Mutating an antibody Fv against a zinc-binding protein

Target, a zinc-binding protein: MTTRSNLPLVYSCSGCSSAAQLANHLALRLDRAGLAEMSCIAGIGGDVPALVATARKAARAGRPVLAIDGCALACARACLHQRGLAPTEHVQLAEDGVRKSYHADFDPAQADRLYDRLAHRIAQLGPVSPEPSSVPGAPTRRTAPG

Starting Fv, each chain numbered sequentially: VH: QVQLQESGPGLVKPSETLSLTCTVSGFSVSKGIWHWVRQAPGKGLEWLGVILGNGITTYNTPFTSRLTISVDTSKNQFSLKLSSVTAADTAVYYCARSEPENGFHWGQGTLVTVSS VL: EIVLTQSPDFQSVTPKEKVTITCRASQSILASLHWYQQKPDQSPKLLIKHASELASGIPSRFSGSGSGTDFTLTINSLEAEDAATYYCQQRYKLQVTFGQGTKLEIK

All structures and binding changes here are computed predictions, unconfirmed by measurement.

Does a candidate with heavy-chain I56Q + light-chain R91K outperform the starting design, which is our template?

Result: No, they are predicted to perform alike, and the template stays. Heavy-chain Ile56 rests against target Leu7 and Leu35, whereas Gln56 hydrogen-bonds to the Gly34 backbone. Light-chain Lys91 keeps arginine's positive charge and its salt bridge to target Asp116. The binder shifts, and heavy-chain Asn54 loses its hydrogen bond to the target Ile122 backbone.

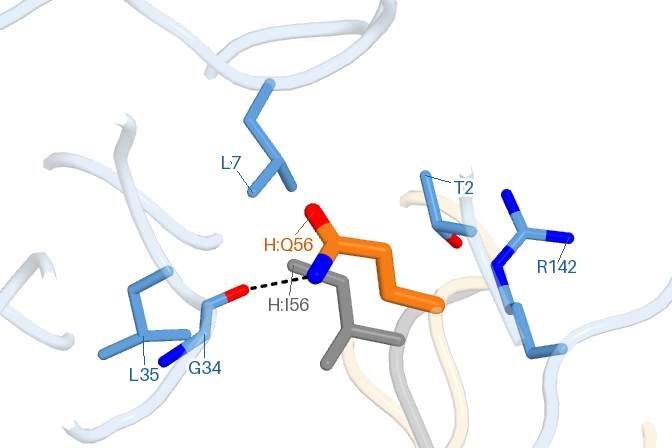
Heavy-chain I56Q, with the old side chain gray, the new one orange, and target residues including Leu7, Gly34 and Leu35 blue. Only one of the repeated predictions is pictured each time, with dashes for its possible hydrogen bonds; the text goes by what most predictions agree on, which may be fewer bonds.

Does heavy-chain T58E help or harm binding?

Result: Neither, by prediction, so it is dropped. The binder moves, but neither threonine nor glutamate makes a lasting target contact, which probably explains why the added charge matters little.

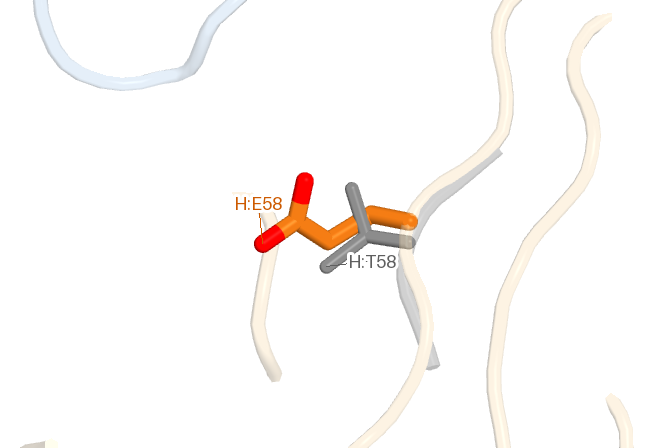
Heavy-chain T58E, with no target residue near enough to draw.

How does heavy-chain F27S + light-chain R91K alter recognition of the target?

Result: Predicted recognition is about the same, and the template stays. Heavy-chain Phe27 only grazes target Gln124, so serine gives up little. Light-chain Lys91 again pairs with target Asp116, and a shift brings light-chain Leu94 against target Ala33.

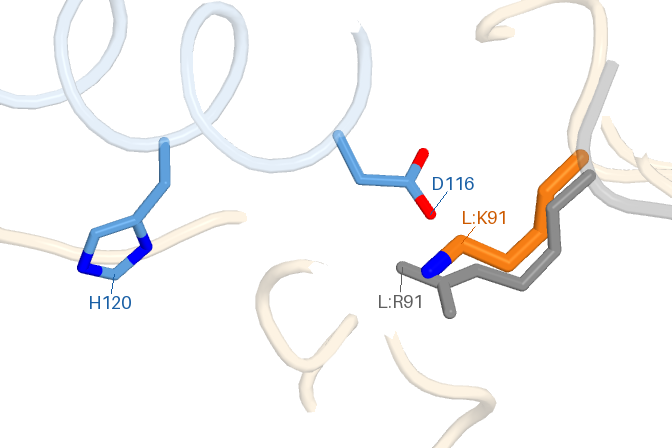
Light-chain R91K with target Asp116 and His120.

Would ordering heavy-chain I56R give a better binder?

Result: No, an equivalent one is expected, and Ile56 stays. Arginine leaves the nonpolar target Leu7 and Leu35 and merely brushes Gly34. As the binder moves, the heavy chain loses contacts with target Ala119, Ile122 and Ala123, while its Ser98 gains a hydrogen bond to target His120. The contacts do not readily explain why these losses cost so little.

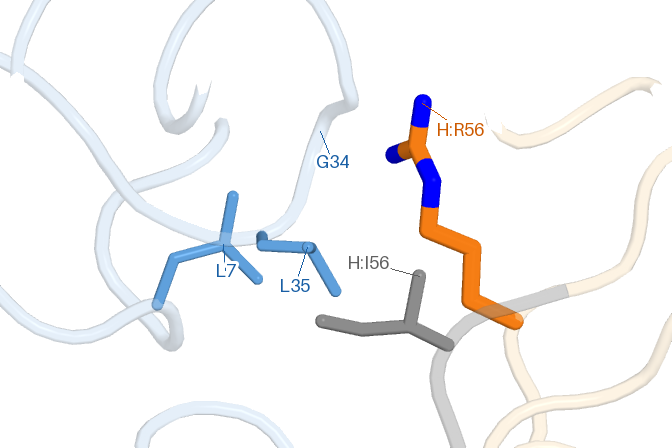
Heavy-chain I56R with target Leu7, Gly34 and Leu35.

Is there any binding penalty from heavy-chain I33F + R97L?

Result: None; a gain is predicted, and this candidate becomes the template. Heavy-chain Ile33 lies against target Ala119 and His120, and the larger Phe33 extends along that helix to Ala123. In the adjusted pose, heavy-chain Pro100 meets target Arg117, while heavy-chain Asn54 loses its bond to target Ile122. Broader nonpolar coverage is a plausible cause, though R97L, with no stable target contact before or after, could act indirectly.

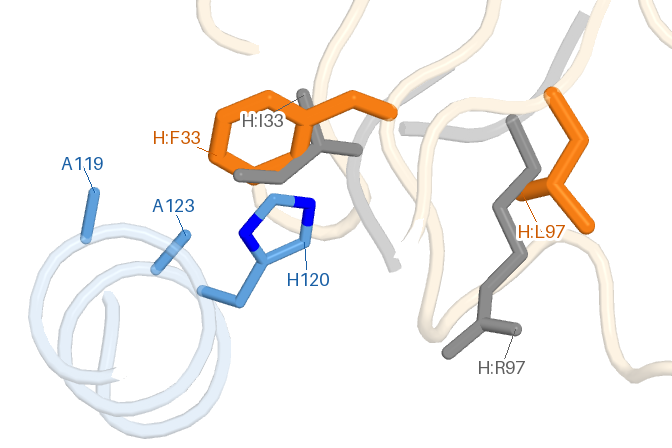
Heavy-chain I33F + R97L with target Ala119, His120 and Ala123.

Does heavy-chain K31H + F33Y outperform the template?

Result: No, it is predicted to underperform and is set aside. Heavy-chain His31 sits more fully against target Gln124 than lysine does. Tyr33 keeps phenylalanine's contacts, reaches target Leu35 and hydrogen-bonds to the Ala119 backbone. These added contacts do not explain the decline. Burying a hydroxyl may cost more than its bond repays, but either mutation could be responsible.

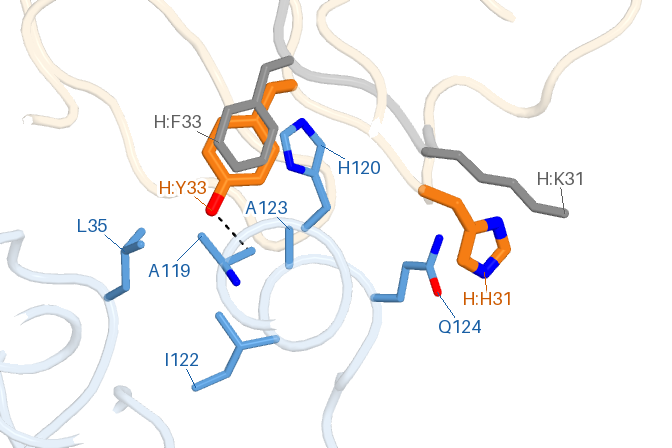
Heavy-chain K31H + F33Y with target Leu35, Ala119, His120, Ala123 and Gln124.

Does light-chain R91E + Y92V help or harm binding?

Result: It greatly harms predicted binding, and the template stays. Light-chain Arg91 forms the salt bridge to target Asp116, while Tyr92 lies against target Arg29 and bonds to it through its own backbone. The candidate cannot be placed reliably, so its contacts are unknown. Glutamate would plausibly repel Asp116, and valine offers Arg29 much less surface than a ring.

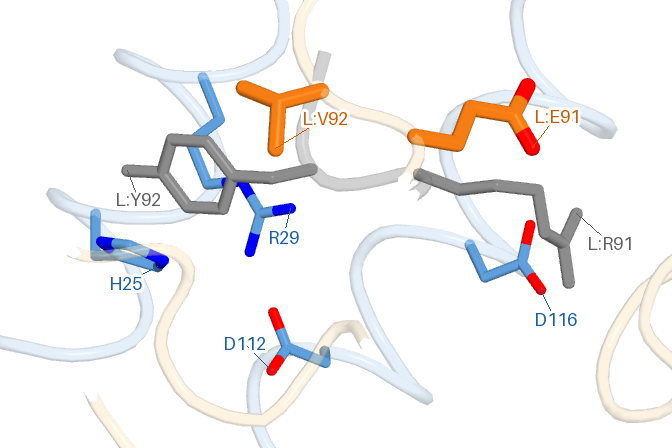
Light-chain R91E + Y92V, laid onto the template's pose, with target His25, Arg29, Asp112 and Asp116.

How does light-chain L30G + A31S alter recognition?

Result: Modelled recognition worsens, and neither mutation is kept. Light-chain Leu30 skims target His25, Arg29, Pro108 and Asp112; glycine retains only a faint touch on Asp112. Light-chain Ala31 fits against target Pro108 and Ala109 and makes a backbone hydrogen bond to Asp112, whereas serine just grazes Ala109 and Asp112. Light-chain Ser32 also loses its packing and backbone bond to target Asp112. A more flexible, more polar loop may seat less well here.

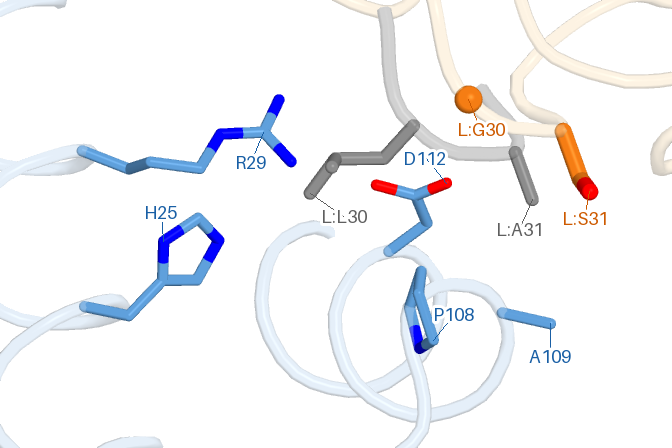
Light-chain L30G + A31S with target His25, Arg29, Pro108, Ala109 and Asp112.

Would ordering heavy-chain K31V + light-chain L30S give a better binder?

Result: No, a worse one is expected, so the template stays. Heavy-chain Val31 makes firmer contact with target Gln124. Light-chain Ser30 trades leucine's loose contacts for a hydrogen bond to target Asp112, while light-chain Ser32 again loses its packing and backbone bond there. This candidate and the previous one both shrink light-chain residue 30, suggesting that bulk matters, though neither isolates it.

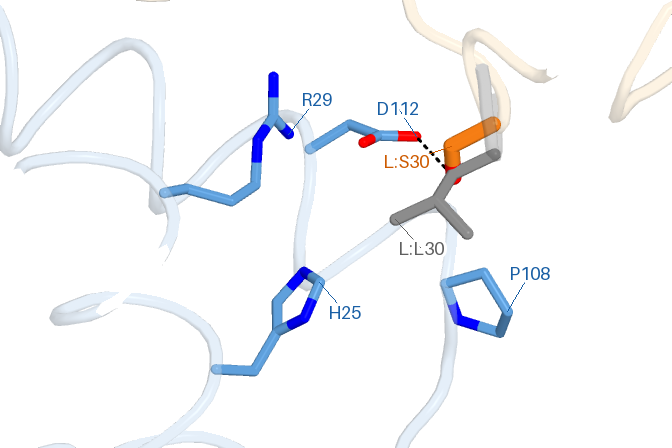
Light-chain L30S with target His25, Arg29, Pro108 and Asp112.

Is there any binding penalty from heavy-chain N54K + N102R?

Result: None; computed binding improves, and both mutations join the template. Heavy-chain Asn54 rests on target Ala123, whereas the longer lysine lies along Gln124 and Gly126 and hydrogen-bonds to the Gln124 backbone. The binder shifts, bringing heavy-chain Ile56 against target Pro127. Reaching the end of the helix may account for the gain, but an indirect effect of N102R remains possible, although neither residue there holds a target contact.

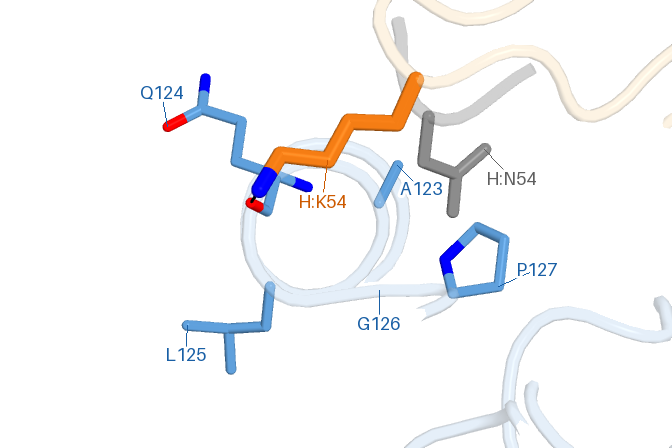
Heavy-chain N54K with target Ala123, Gln124, Leu125, Gly126 and Pro127.

Does light-chain L30Y outperform the template?

Result: Yes, it is predicted to bind better and becomes the template. Where leucine only skims the surface, tyrosine settles against target His25 and Phe106, and its ring probably suits these aromatic neighbours. The pose adjusts: light-chain Ala31 and Ser32 lose their backbone bonds to target Asp112, and Ser32 its packing, but the side chains of light-chain Ser32 and His50 now bond to that aspartate. The light-chain Arg91 backbone also gains a bond to target Arg29.

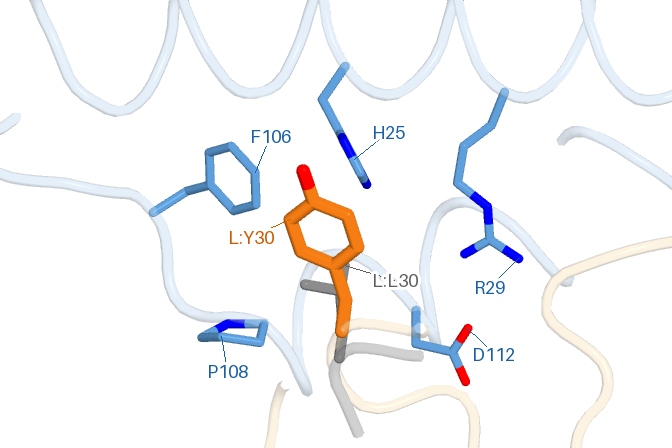
Light-chain L30Y with target His25, Arg29, Phe106, Pro108 and Asp112.

Does heavy-chain F33I help or harm binding?

Result: It harms predicted binding severely, so Phe33 stays. Isoleucine keeps target His120 but loses Ala119 and Ala123. Heavy-chain Lys54 also stops resting on target Gln124, and light-chain Ser32 and His50 lose their bonds to target Asp112. This lone reversal shows the value of Phe33 in the current template and suggests that its ring steadies both chains on the target.

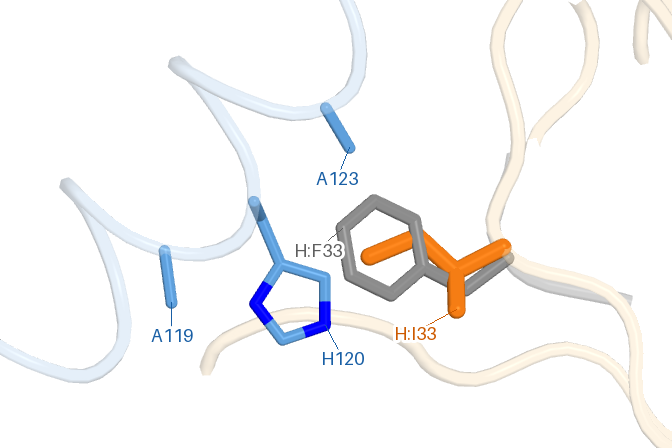
Heavy-chain F33I, with the template laid onto the new pose, beside target Ala119, His120 and Ala123.

How does light-chain H50Y alter recognition?

Result: Modelled recognition is essentially unchanged, and His50 stays. Tyrosine still lies against target Asp112 and Arg113, but also covers Asp116 and moves its hydrogen bond there from Asp112. Light-chain Arg91 loses its salt bridge to target Asp116 and its bond to Arg29, and light-chain Ser32 its bond to Asp112. Gains elsewhere, including a light-chain Ala31 backbone bond to target Asp112, appear to balance this.

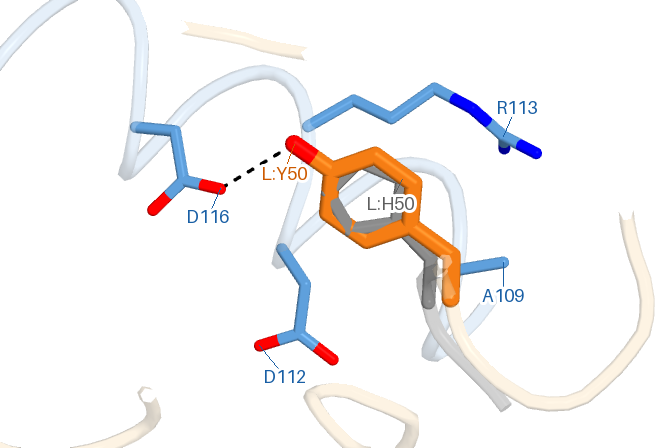
Light-chain H50Y with target Ala109, Asp112, Arg113 and Asp116.

Would ordering heavy-chain F33I + T58E give a better binder?

Result: No, a far worse one is expected, and the template stays. Heavy-chain Ile33 meets target His120 and Gln124 but abandons Ala119 and Ala123, while Glu58 again finds no steady partner. The shifted binder gains some contacts but loses others, including light-chain Tyr30 on target Phe106. Since T58E alone is neutral in the starting design and F33I alone is very damaging, losing the ring is the likely cause.

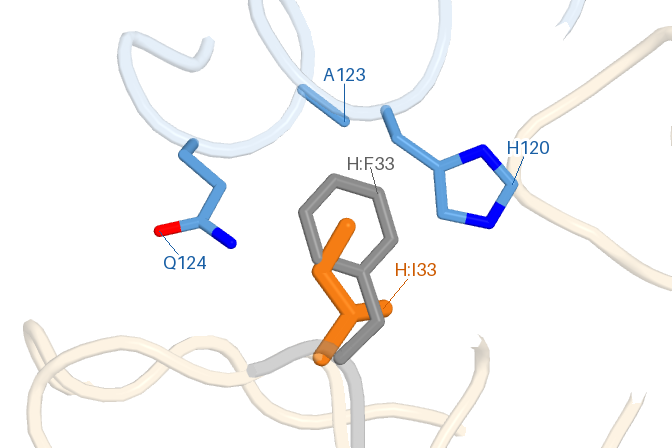
Heavy-chain F33I, with the template laid onto the new pose, beside target His120, Ala123 and Gln124.

Is there any binding penalty from heavy-chain L52F + K54G?

Result: Yes, a large predicted penalty, and neither mutation is kept. Heavy-chain Leu52 sits on target Ala123, whereas phenylalanine meets Leu35 instead. Gly54 gives up lysine's packing and hydrogen bond at target Gln124, and heavy-chain Glu101 comes away from target Arg113. Losing hold of the helix end probably outweighs the new contacts, though the blame cannot be divided between the mutations.

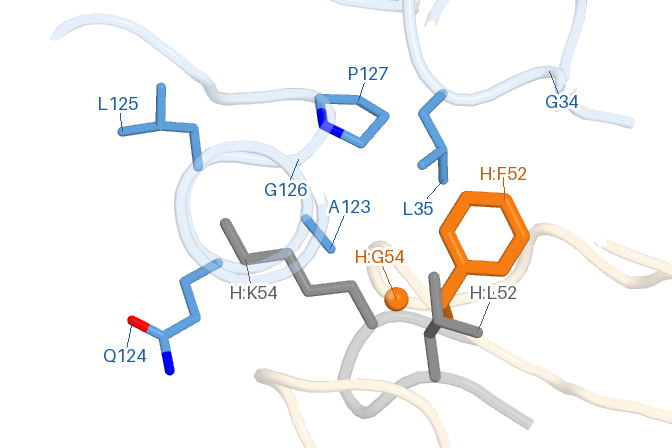
Heavy-chain L52F + K54G with target Leu35, Ala123, Gln124 and their neighbours.

The best design overall carries heavy-chain I33F + N54K + R97L + N102R and light-chain L30Y. It is predicted to bind far better than the start, with a confidently modelled interface.

Its sequence: VH: QVQLQESGPGLVKPSETLSLTCTVSGFSVSKGFWHWVRQAPGKGLEWLGVILGKGITTYNTPFTSRLTISVDTSKNQFSLKLSSVTAADTAVYYCALSEPERGFHWGQGTLVTVSS VL: EIVLTQSPDFQSVTPKEKVTITCRASQSIYASLHWYQQKPDQSPKLLIKHASELASGIPSRFSGSGSGTDFTLTINSLEAEDAATYYCQQRYKLQVTFGQGTKLEIK

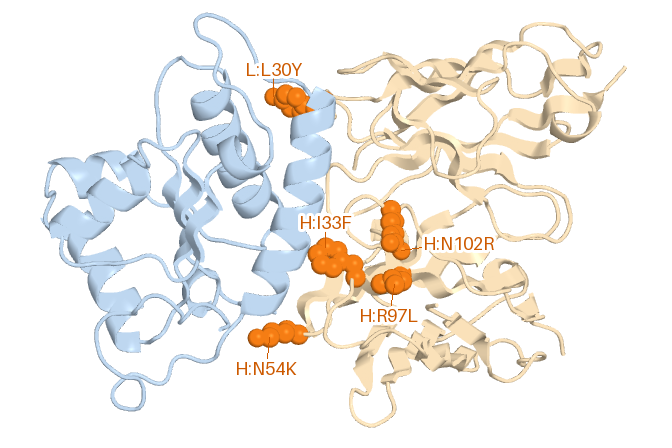
The final complex, with the target pale blue, the binder pale orange and the mutated side chains as orange spheres.

In the heavy chain, the predictions favor phenylalanine at position 33, spanning target Ala119, His120 and Ala123. Leu52 on target Ala123 and a long hydrogen-bond donor, Lys54, at target Gln124 are also favored, on evidence from paired mutations. Heavy-chain Ser98, Pro100 and Glu101 follow the same helix across target His120, Arg117 and Arg113, but are untested.

In the light chain, the predictions favor an aromatic residue at position 30, against target His25 and Phe106, and keeping Ala31 against target Pro108 and Ala109. The target's acidic Asp112 and Asp116 appear to suit hydrogen-bond donors and positive charge, supplied by light-chain Ser32, histidine or tyrosine at 50, and arginine or lysine at 91. Light-chain Tyr92 covers target Arg29.

The predictions argue most clearly against isoleucine at heavy-chain 33. Paired mutations also caution against small residues at light-chain 30, light-chain R91E + Y92V, heavy-chain L52F + K54G and heavy-chain K31H + F33Y. The mutations tried at heavy-chain 27, 56 and 58 change little, and a new hydrogen bond is no guarantee of better predicted binding.